Interviewer: The target is the DinI-like protein MsgA from Vibrio tapetis: MRVEMMVQKDKLPKNGLSLITVELEKRLHGIFPDAKVRVRAGTSNRLDIYAHKDKKTLANNIVEQAFNEADEWLFSES

The starting nanobody, numbered sequentially, is: EVQLVESGGGVVQPGGSLRLSCAASGFRFEFSSMSWVRQAPGKGPEWVSAISAFGNLTYYADSVKGRFTISRDNSKNTLYLQMNSLRPEDTALYYCAKDKGVYSRGNYEISSQGTLVTVSS

Predicted structure:
């Protein structure tokens, strides 16, 4: 499984790219231990998941849930 | 506080088109899934469409599939609904909503006035 992500540069906190990489790999590796996550800064948000179709749905839900909780791990510093 | 402002509604003839916009503020729009919900007179809310935070997943109710297109522009904090081939049964007040997933029955709260779409000859 390969996860390619672009995140809008002006919306990232300090160390945002590495925070996202670590968090997504942590969540995905619980079910997909071979998952590789690459996160790049850019001008828009993009997400491409390269896997078999029966695994894509679960992987998409894992990523969606992670960002629903972003205040806990991406924006946790006050 | 979440603020959502819908616009682009109006009166159109059957077969016509409208594009709805939803201006968002007060939350991290770029990391939130969004939905369109409509409410026809005398009926409960009906989920219409959803889009994931990253725009890679879109979903539609069967009643609008092939006619409506959801999109978003995260640089403008704006959600869109392109409505083509409009029918009288599409007449409703249309709301955008922050969603807890790509779409969900009852996992959204309507916190705005909406924009009215009327389809009649």
């Amino acid at each position: 499984m390969r996860v390619e992500m672009m995140v809008q540069k002006d919306k990232l906190p300090k160390n945002g790219l590495s925070l996202i990489t670590v968090e997504l790999e942590k969540r995905l590796h619980g079910i997909f231990p071979d998952a590789k996550v690459r996160v790049r800064a850019g001008t828009s948000n993009r997400l491409d998941i390269y896997a078999h179709k029966d695994k894509k749905t679960l992987a998409n839900n894992i990523v969606e849930q992670a960002f629903n909780e972003a205040d806990e791990w991406l924006f946790s510093e006050s | 506080e979440v603020q959502l402002v819908e616009s682009g509604g109006g009166v159109v003839q059957p077969g016509g088109s409208l594009r709805l916009s939803c201006a968002a503020s007060g939350f991290r729009f770029e990391f939130s899934s969004m939905s369109w919900v409509r409410q026809a007179p005398g009926k409960g809310p009906e989920w219409v469409s959803a889009i994931s935070a990253f725009g890679n997943l879109t979903y539609y109710a069967d009643s609008v599939k092939g006619r409506f297109t959801i999109s978003r522009d995260n640089s403008k904090n704006t959600l869109y609904l392109q409505m083509n081939s409009l029918r009288p049964e599409d007449t409703a007040l249309y709301y955008c909503a922050k969603d807890k997933g790509v779409y969900s029955r009852g996992n959204y709260e309507i916190s705005s006035q909406g924009t009215l779409v009327t389809v009649s000859s």

Designer: All structures and effects here come from computation, not from experiment.

Interviewer: The first trial makes Glu30→Val and Gly55→Glu in the binder. What happens?

Designer: The pair scores above the start and becomes the reference. Like the glutamate, Val30 rests against target Lys11 and makes a backbone hydrogen bond to target Asn45. Position 55 has no stable contact before or after, though binder Ala53 gains a backbone bond to Asn45. The loop may sit better, but neither mutation can be credited alone.

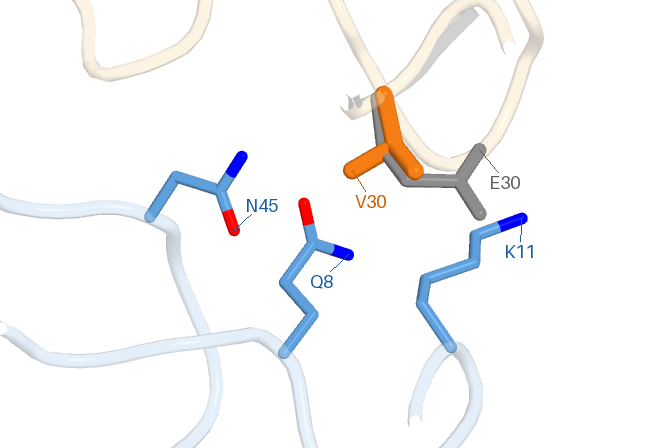
Glu30→Val is shown near target Gln8, Lys11 and Asn45, with the old side chain gray, the new one orange and target residues blue. In every panel, a dashed line is a polar contact in that particular model; a bond that most other predictions lack is treated as absent in the text.

Interviewer: What about Val30→Ser with Phe31→Tyr?

Designer: They are predicted to be tolerated, with no real change, so the reference stays. Ser30 keeps valine's contacts. Tyr31 occupies the same hydrophobic patch of target Val7, Phe67, Leu74 and Phe75, and also touches target Lys11 and hydrogen bonds to its backbone.

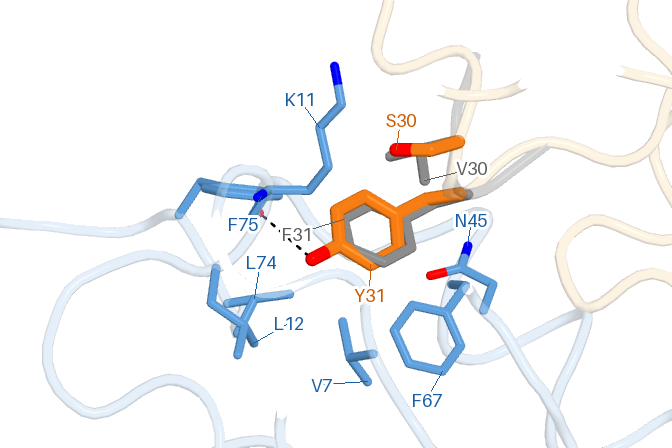
Phe31→Tyr and Val30→Ser are shown with target Val7, Lys11, Asn45 and Phe67.

Interviewer: And Ser33→Gln, Phe54→Arg, Val102→Asp and Tyr103→Phe?

Designer: This variant scores far below the reference. It has no reliable pose, so I can only reason from the old contacts. Binder Phe54 lies against target Met5, Asn45, Arg46, Leu47 and Phe67, a partly oily surface that may suit arginine poorly. Binder Ser33 and Val102 both bond to target Glu64, which Asp102 could repel.

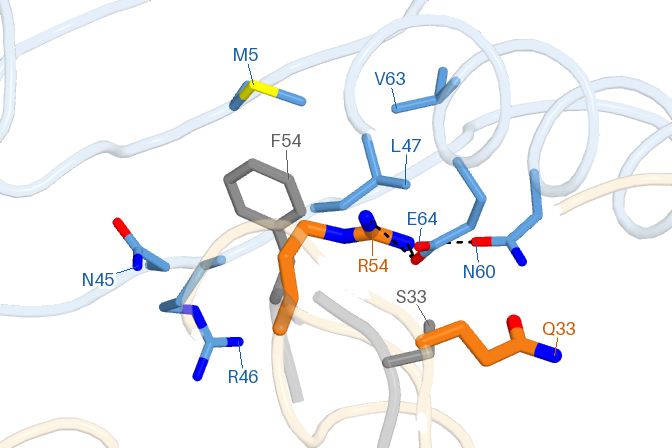
Phe54→Arg and Ser33→Gln are shown with target Met5, Leu47 and Glu64.

Interviewer: How do Phe31→Tyr and Ala53→Ser fare?

Designer: They are predicted to impair binding. Tyr31 again bonds to the backbone of target Lys11, but Ser53 loses alanine's backbone bond to target Asn45, and binder Asn56 comes off target Leu47. Since the tyrosine is tolerated in the earlier pair, serine is the likelier cause.

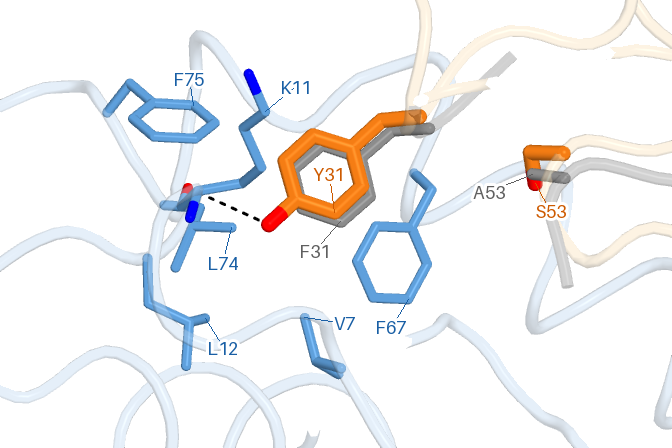
Phe31→Tyr and Ala53→Ser appear beside target Lys11, Phe67 and Phe75.

Interviewer: What comes of Arg28→Val and Phe54→His?

Designer: The prediction is that they are severely damaging. In the reference, binder Arg28 forms a salt bridge with target Asp71 and leans on target Phe75. Valine cannot supply that charge, and histidine is more polar than the ring it replaces. Either could matter, as the variant cannot be placed with confidence.

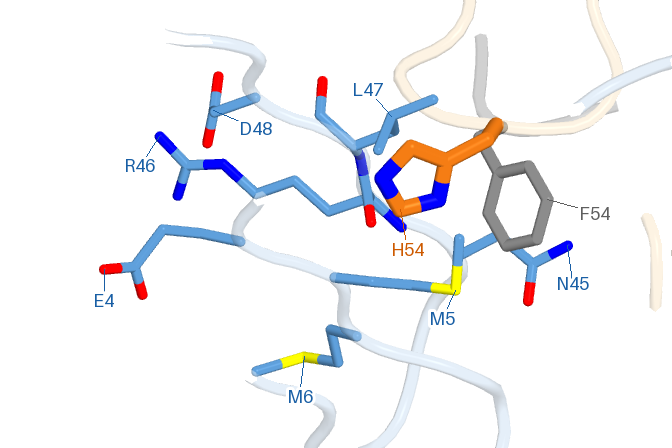
Phe54→His is laid onto the earlier design's pose, near target Met5, Asn45, Arg46 and Leu47.

Interviewer: Take Val30→Asn, Asn56→Leu, Leu57→Thr and Tyr103→Gln.

Designer: Together they score far below the reference, with no dependable pose. Leucine cannot reproduce the hydrogen bond from binder Asn56 to target Asn60. Binder Leu57's packing against that residue, and Tyr103's against target Thr57 and Asn61, may suffer too.

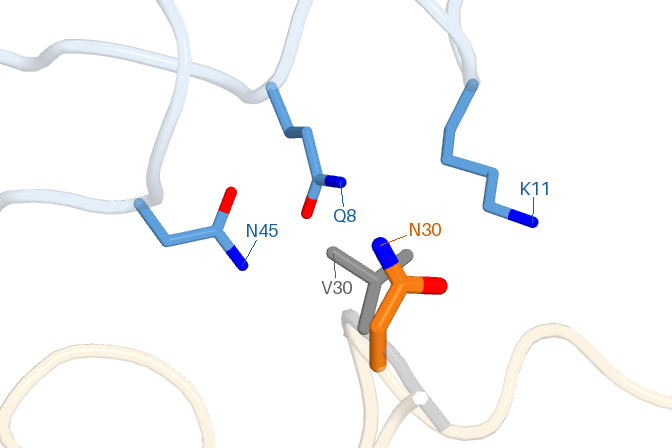
Val30→Asn appears with target Gln8, Lys11 and Asn45.

Interviewer: What do Arg28→Trp and Phe31→Val do?

Designer: They are predicted to impair binding greatly. The new arrangement is uncertain, but tryptophan cannot form the salt bridge to target Asp71, and valine is probably too small to cover the patch under binder Phe31.

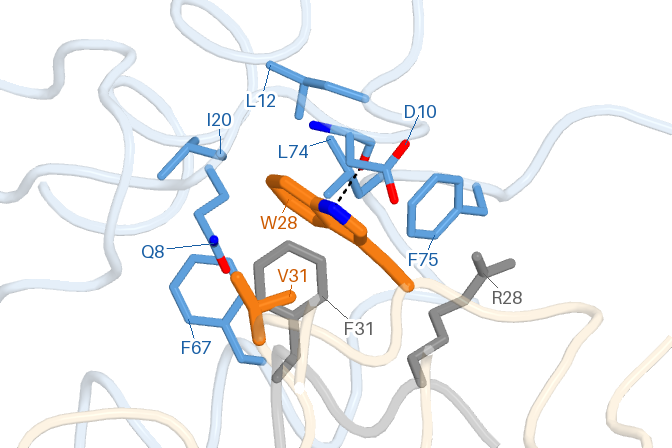
Arg28→Trp and Phe31→Val are shown with target Phe67, Leu74 and Phe75.

Interviewer: And Phe54→Leu with Leu57→Gln?

Designer: That pair scores far below the reference. Leu54 still reaches target Asn45, Leu47 and Phe67 but loses Met5 and Arg46, while Gln57 gives up the packing on target Asn60. Binder Phe31 picks up target Lys11. Hydrophobicity alone may not replace a broad ring at 54, though the second mutation clouds that reading.

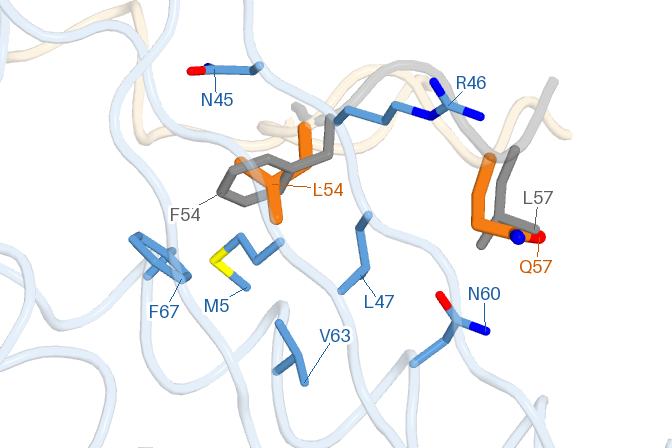
Phe54→Leu and Leu57→Gln appear with target Met5, Leu47, Asn60 and Phe67.

Interviewer: How about Arg28→Trp and Asn56→Tyr?

Designer: They are predicted to be highly damaging, and no trustworthy pose emerges. The charge facing target Asp71 is gone, and a bulky tyrosine may not fit where asparagine meets target Leu47 and Asn60.

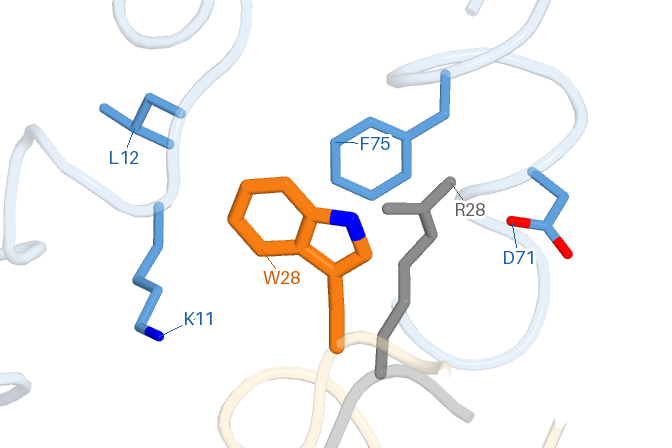
Arg28→Trp is shown near target Asp71 and Phe75.

Interviewer: What follows from Phe31→Asn and Phe54→Glu?

Designer: The variant scores far below the reference. Its placement is unresolved, but both rings that touch target Phe67 become polar side chains, which would presumably pay to shed water against a hydrophobic surface.

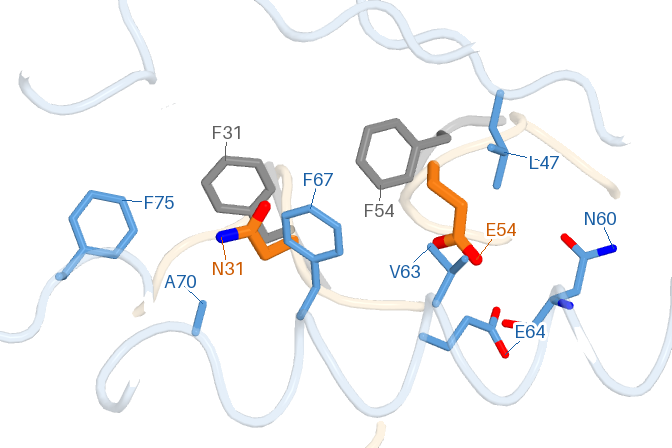
Phe54→Glu and Phe31→Asn are laid onto the earlier design's pose, near target Leu47, Phe67 and Phe75.

Interviewer: And Val30→Ser with Ala53→Met?

Designer: These are predicted to improve binding greatly, and both enter the reference. Ser30 retains valine's contacts. Met53 keeps the backbone bond to target Asn45, and its longer, flexible side chain reaches target Phe67. Binder Phe31 gains target Lys11, Phe54 gains target Val63, and Glu55 pairs its backbone with that of Asn45. Meanwhile binder Ser33 loses its bond to target Glu64, and Asn56 loses its packing on target Leu47 and its bond to Asn60. Methionine is the plausible driver, though it is not tested alone.

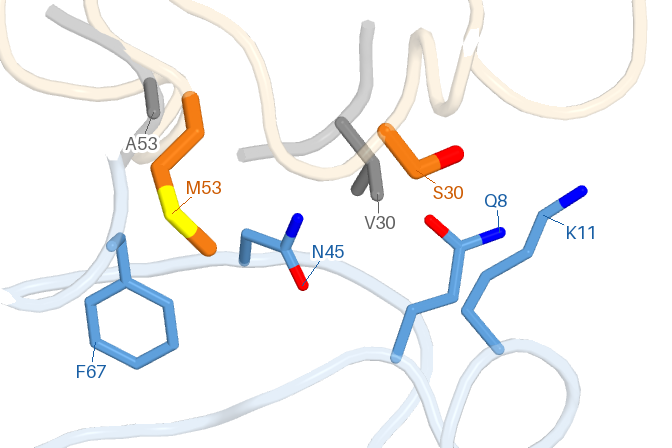
Val30→Ser and Ala53→Met appear with target Lys11, Asn45 and Phe67.

Interviewer: What happens with Phe31→Tyr and Tyr103→Ala?

Designer: They score about level with the reference, which stays. Tyr31 adds its bond to the backbone of target Lys11. Binder Tyr103 packs and hydrogen bonds with target Glu64, whereas alanine makes only a backbone bond there, so that ring seems dispensable.

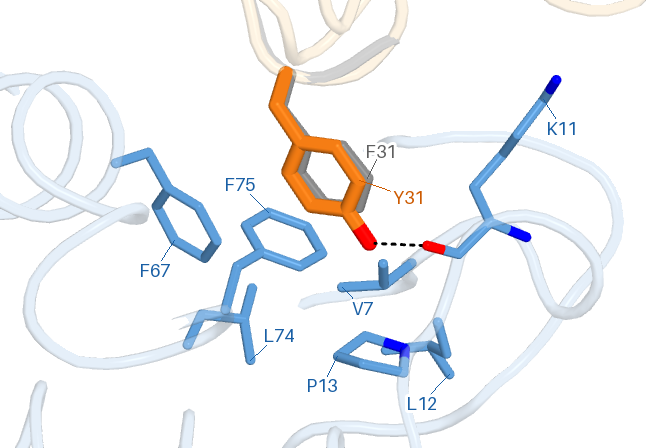
Phe31→Tyr is shown among target Val7, Lys11, Phe67 and Leu74.

Interviewer: And with Glu55→Gly and Tyr103→Pro?

Designer: The combination is predicted to be very damaging. Pro103 still touches target Glu64 but has no hydrogen bond to it. Binder positions 53 and 55 both lose their backbone bonds to target Asn45, while 56 and 57 turn to target Asn60. Glycine may loosen this loop, and proline may distort its own.

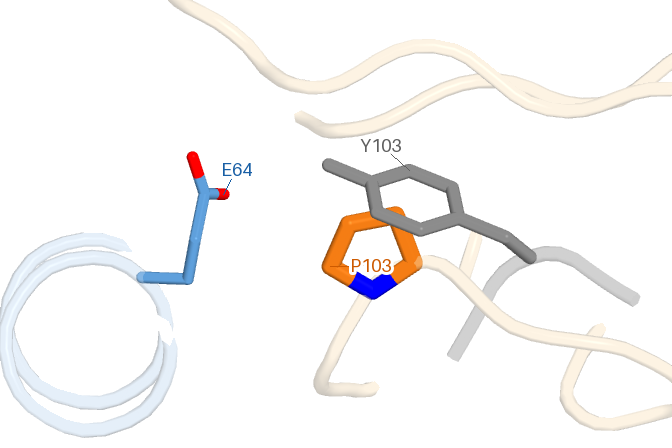
Tyr103→Pro appears beside target Glu64.

Interviewer: How does Glu55→Gly do alongside Asn56→Asp?

Designer: It scores far below the reference. The backbone bond from 55 to target Asn45 disappears again. In this reference, binder Asn56 lies against target Arg46 and bonds to the backbone of Leu47, but aspartate only grazes Leu47. Unlike asparagine, it has no side-chain hydrogen bond donor, which may contribute.

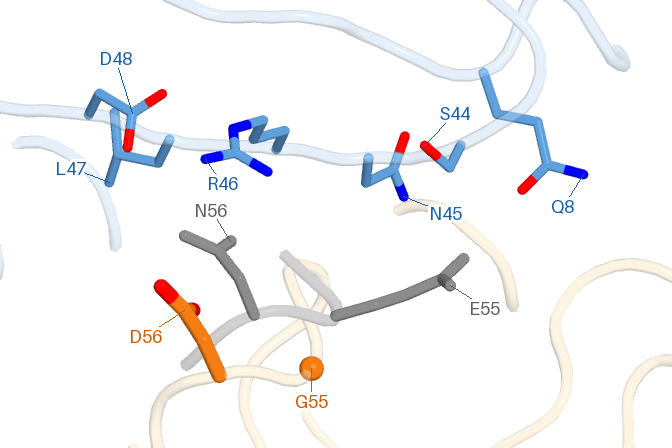
Asn56→Asp and Glu55→Gly are shown with target Asn45, Arg46 and Leu47.

Interviewer: What about Phe31→Tyr and Ser32→His?

Designer: They are predicted to be tolerated without gain, leaving the reference unchanged. Tyr31 makes its usual bond to target Lys11, and binder Ser33 regains target Glu64. Neither side chain at 32 holds a lasting contact.

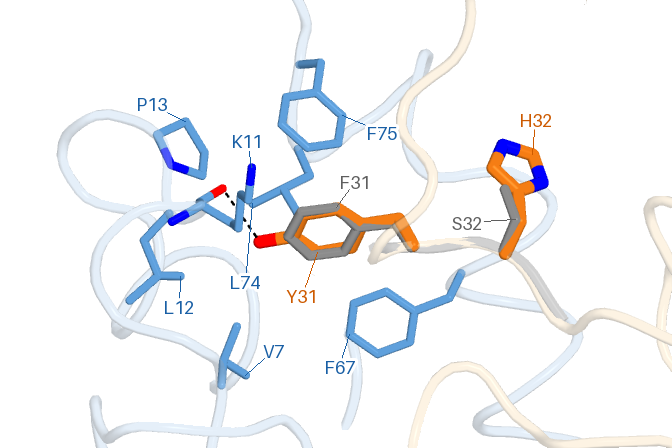
Phe31→Tyr and Ser32→His appear with target Lys11, Phe67 and Phe75.

Interviewer: Take Ser52→Asn and Lys100→Ser.

Designer: These are predicted to impair binding sharply. Ser100 preserves the backbone bond to target Asn68, and position 52 loses only a faint touch on target Glu64, so the local contacts explain little. However, binder Glu55 and Asn56 lose their hold on target Asn45, Arg46 and Leu47, suggesting that the loop shifts.

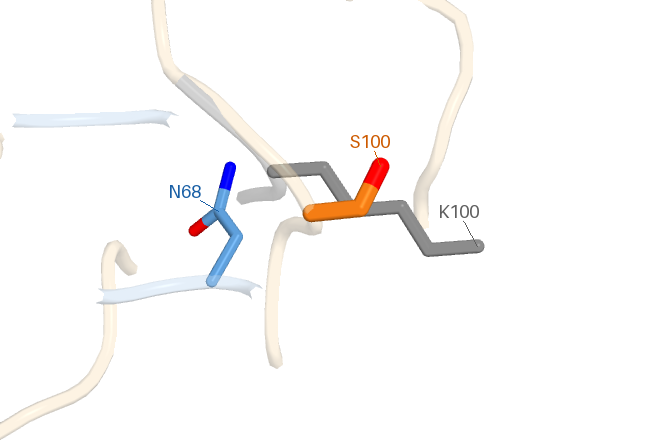
Lys100→Ser is shown beside target Asn68.

Interviewer: How do Arg28→Ser and Asn56→Phe compare?

Designer: They score far below the reference. Ser28 still touches target Phe75 but has no salt bridge to Asp71. Phe56 loses asparagine's contacts with target Arg46 and Leu47, and binder Leu57 leaves Leu47 too. New contacts elsewhere apparently do not compensate.

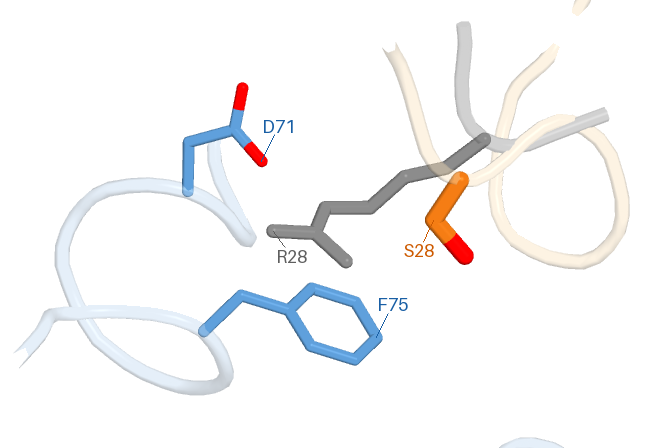
Arg28→Ser appears with target Asp71 and Phe75.

Interviewer: And Met53→Ser with Asn56→Ser?

Designer: This pair is predicted to be strongly damaging. Ser53 loses the packing on target Phe67 and the bond to Asn45, and Ser56 only brushes target Leu47. Binder Glu55 and Leu57 also let go of that strand. The serines seem too short to hold the loop there.

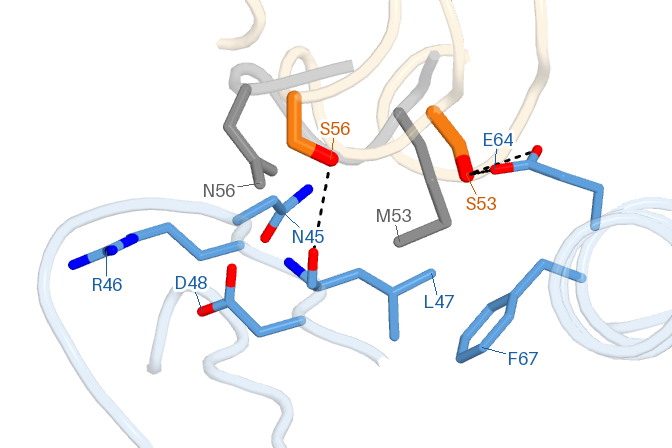
Met53→Ser and Asn56→Ser are shown with target Asn45, Leu47 and Phe67.

Interviewer: What do Phe31→Tyr, Thr58→Ala, Gly101→Leu and Tyr103→Ala give?

Designer: The set is predicted to be advantageous and becomes the reference. Tyr31 adds the bond to the backbone of target Lys11. Before and after, position 58 has no stable contact and 101 only skims target Glu64 and Asn68. Ala103 loses Glu64, and binder Asn74 loses a bond to target Gln8. The mutations at 31 and 103 are neutral as a pair, which points toward 58 or 101, but the contacts do not explain the gain.

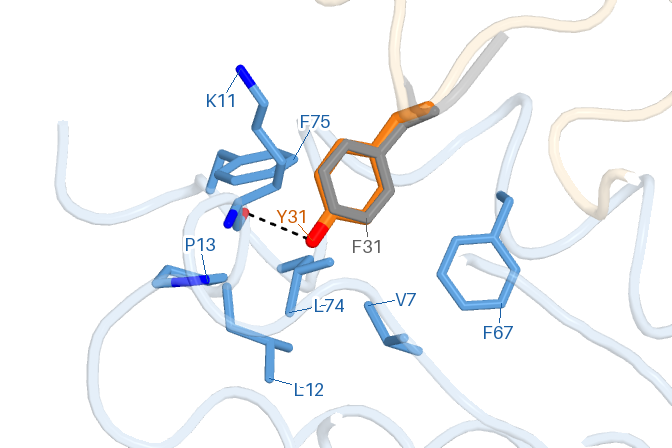
Phe31→Tyr appears among target Val7, Lys11, Leu74 and Phe75.

Interviewer: Which design is best overall?

Designer: That one, which scores far above the start. It carries Glu30→Ser, Phe31→Tyr, Ala53→Met, Gly55→Glu, Thr58→Ala, Gly101→Leu and Tyr103→Ala: EVQLVESGGGVVQPGGSLRLSCAASGFRFSYSSMSWVRQAPGKGPEWVSAISMFENLAYYADSVKGRFTISRDNSKNTLYLQMNSLRPEDTALYYCAKDKLVASRGNYEISSQGTLVTVSS

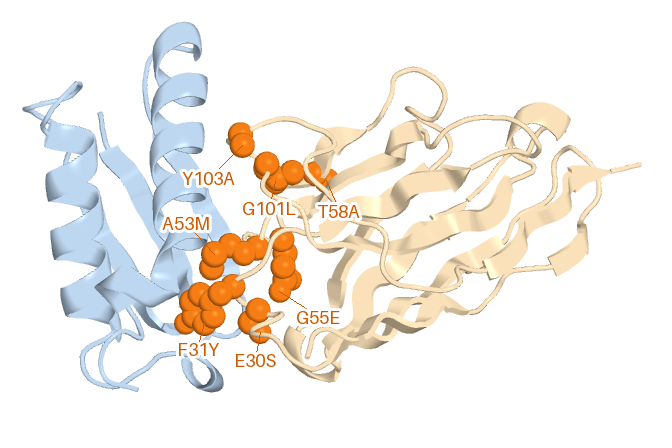
The whole final complex shows the target in pale blue and the binder in pale orange, with side chains that differ from the start as orange spheres.

Interviewer: So what does this target want from a binder?

Designer: The predictions favor hydrophobic cover around target Phe67, supplied by phenylalanine or tyrosine at binder position 31, methionine at 53 and phenylalanine at 54. They favor arginine at 28, opposite target Asp71. They also favor a loop held along target Asn45 to Leu47, through backbone bonds from binder Met53 and Glu55, a hydrogen bond from Asn56 and packing from Leu57. Binder position 30 accepts valine or serine, and 103 can shrink to alanine.

Because the mutations come in groups, individual blame is an inference. Still, the predictions argue against removing the charge at 28, putting small or strongly polar residues at 31 or 54, using serine at 53, restoring glycine at 55, or replacing Asn56.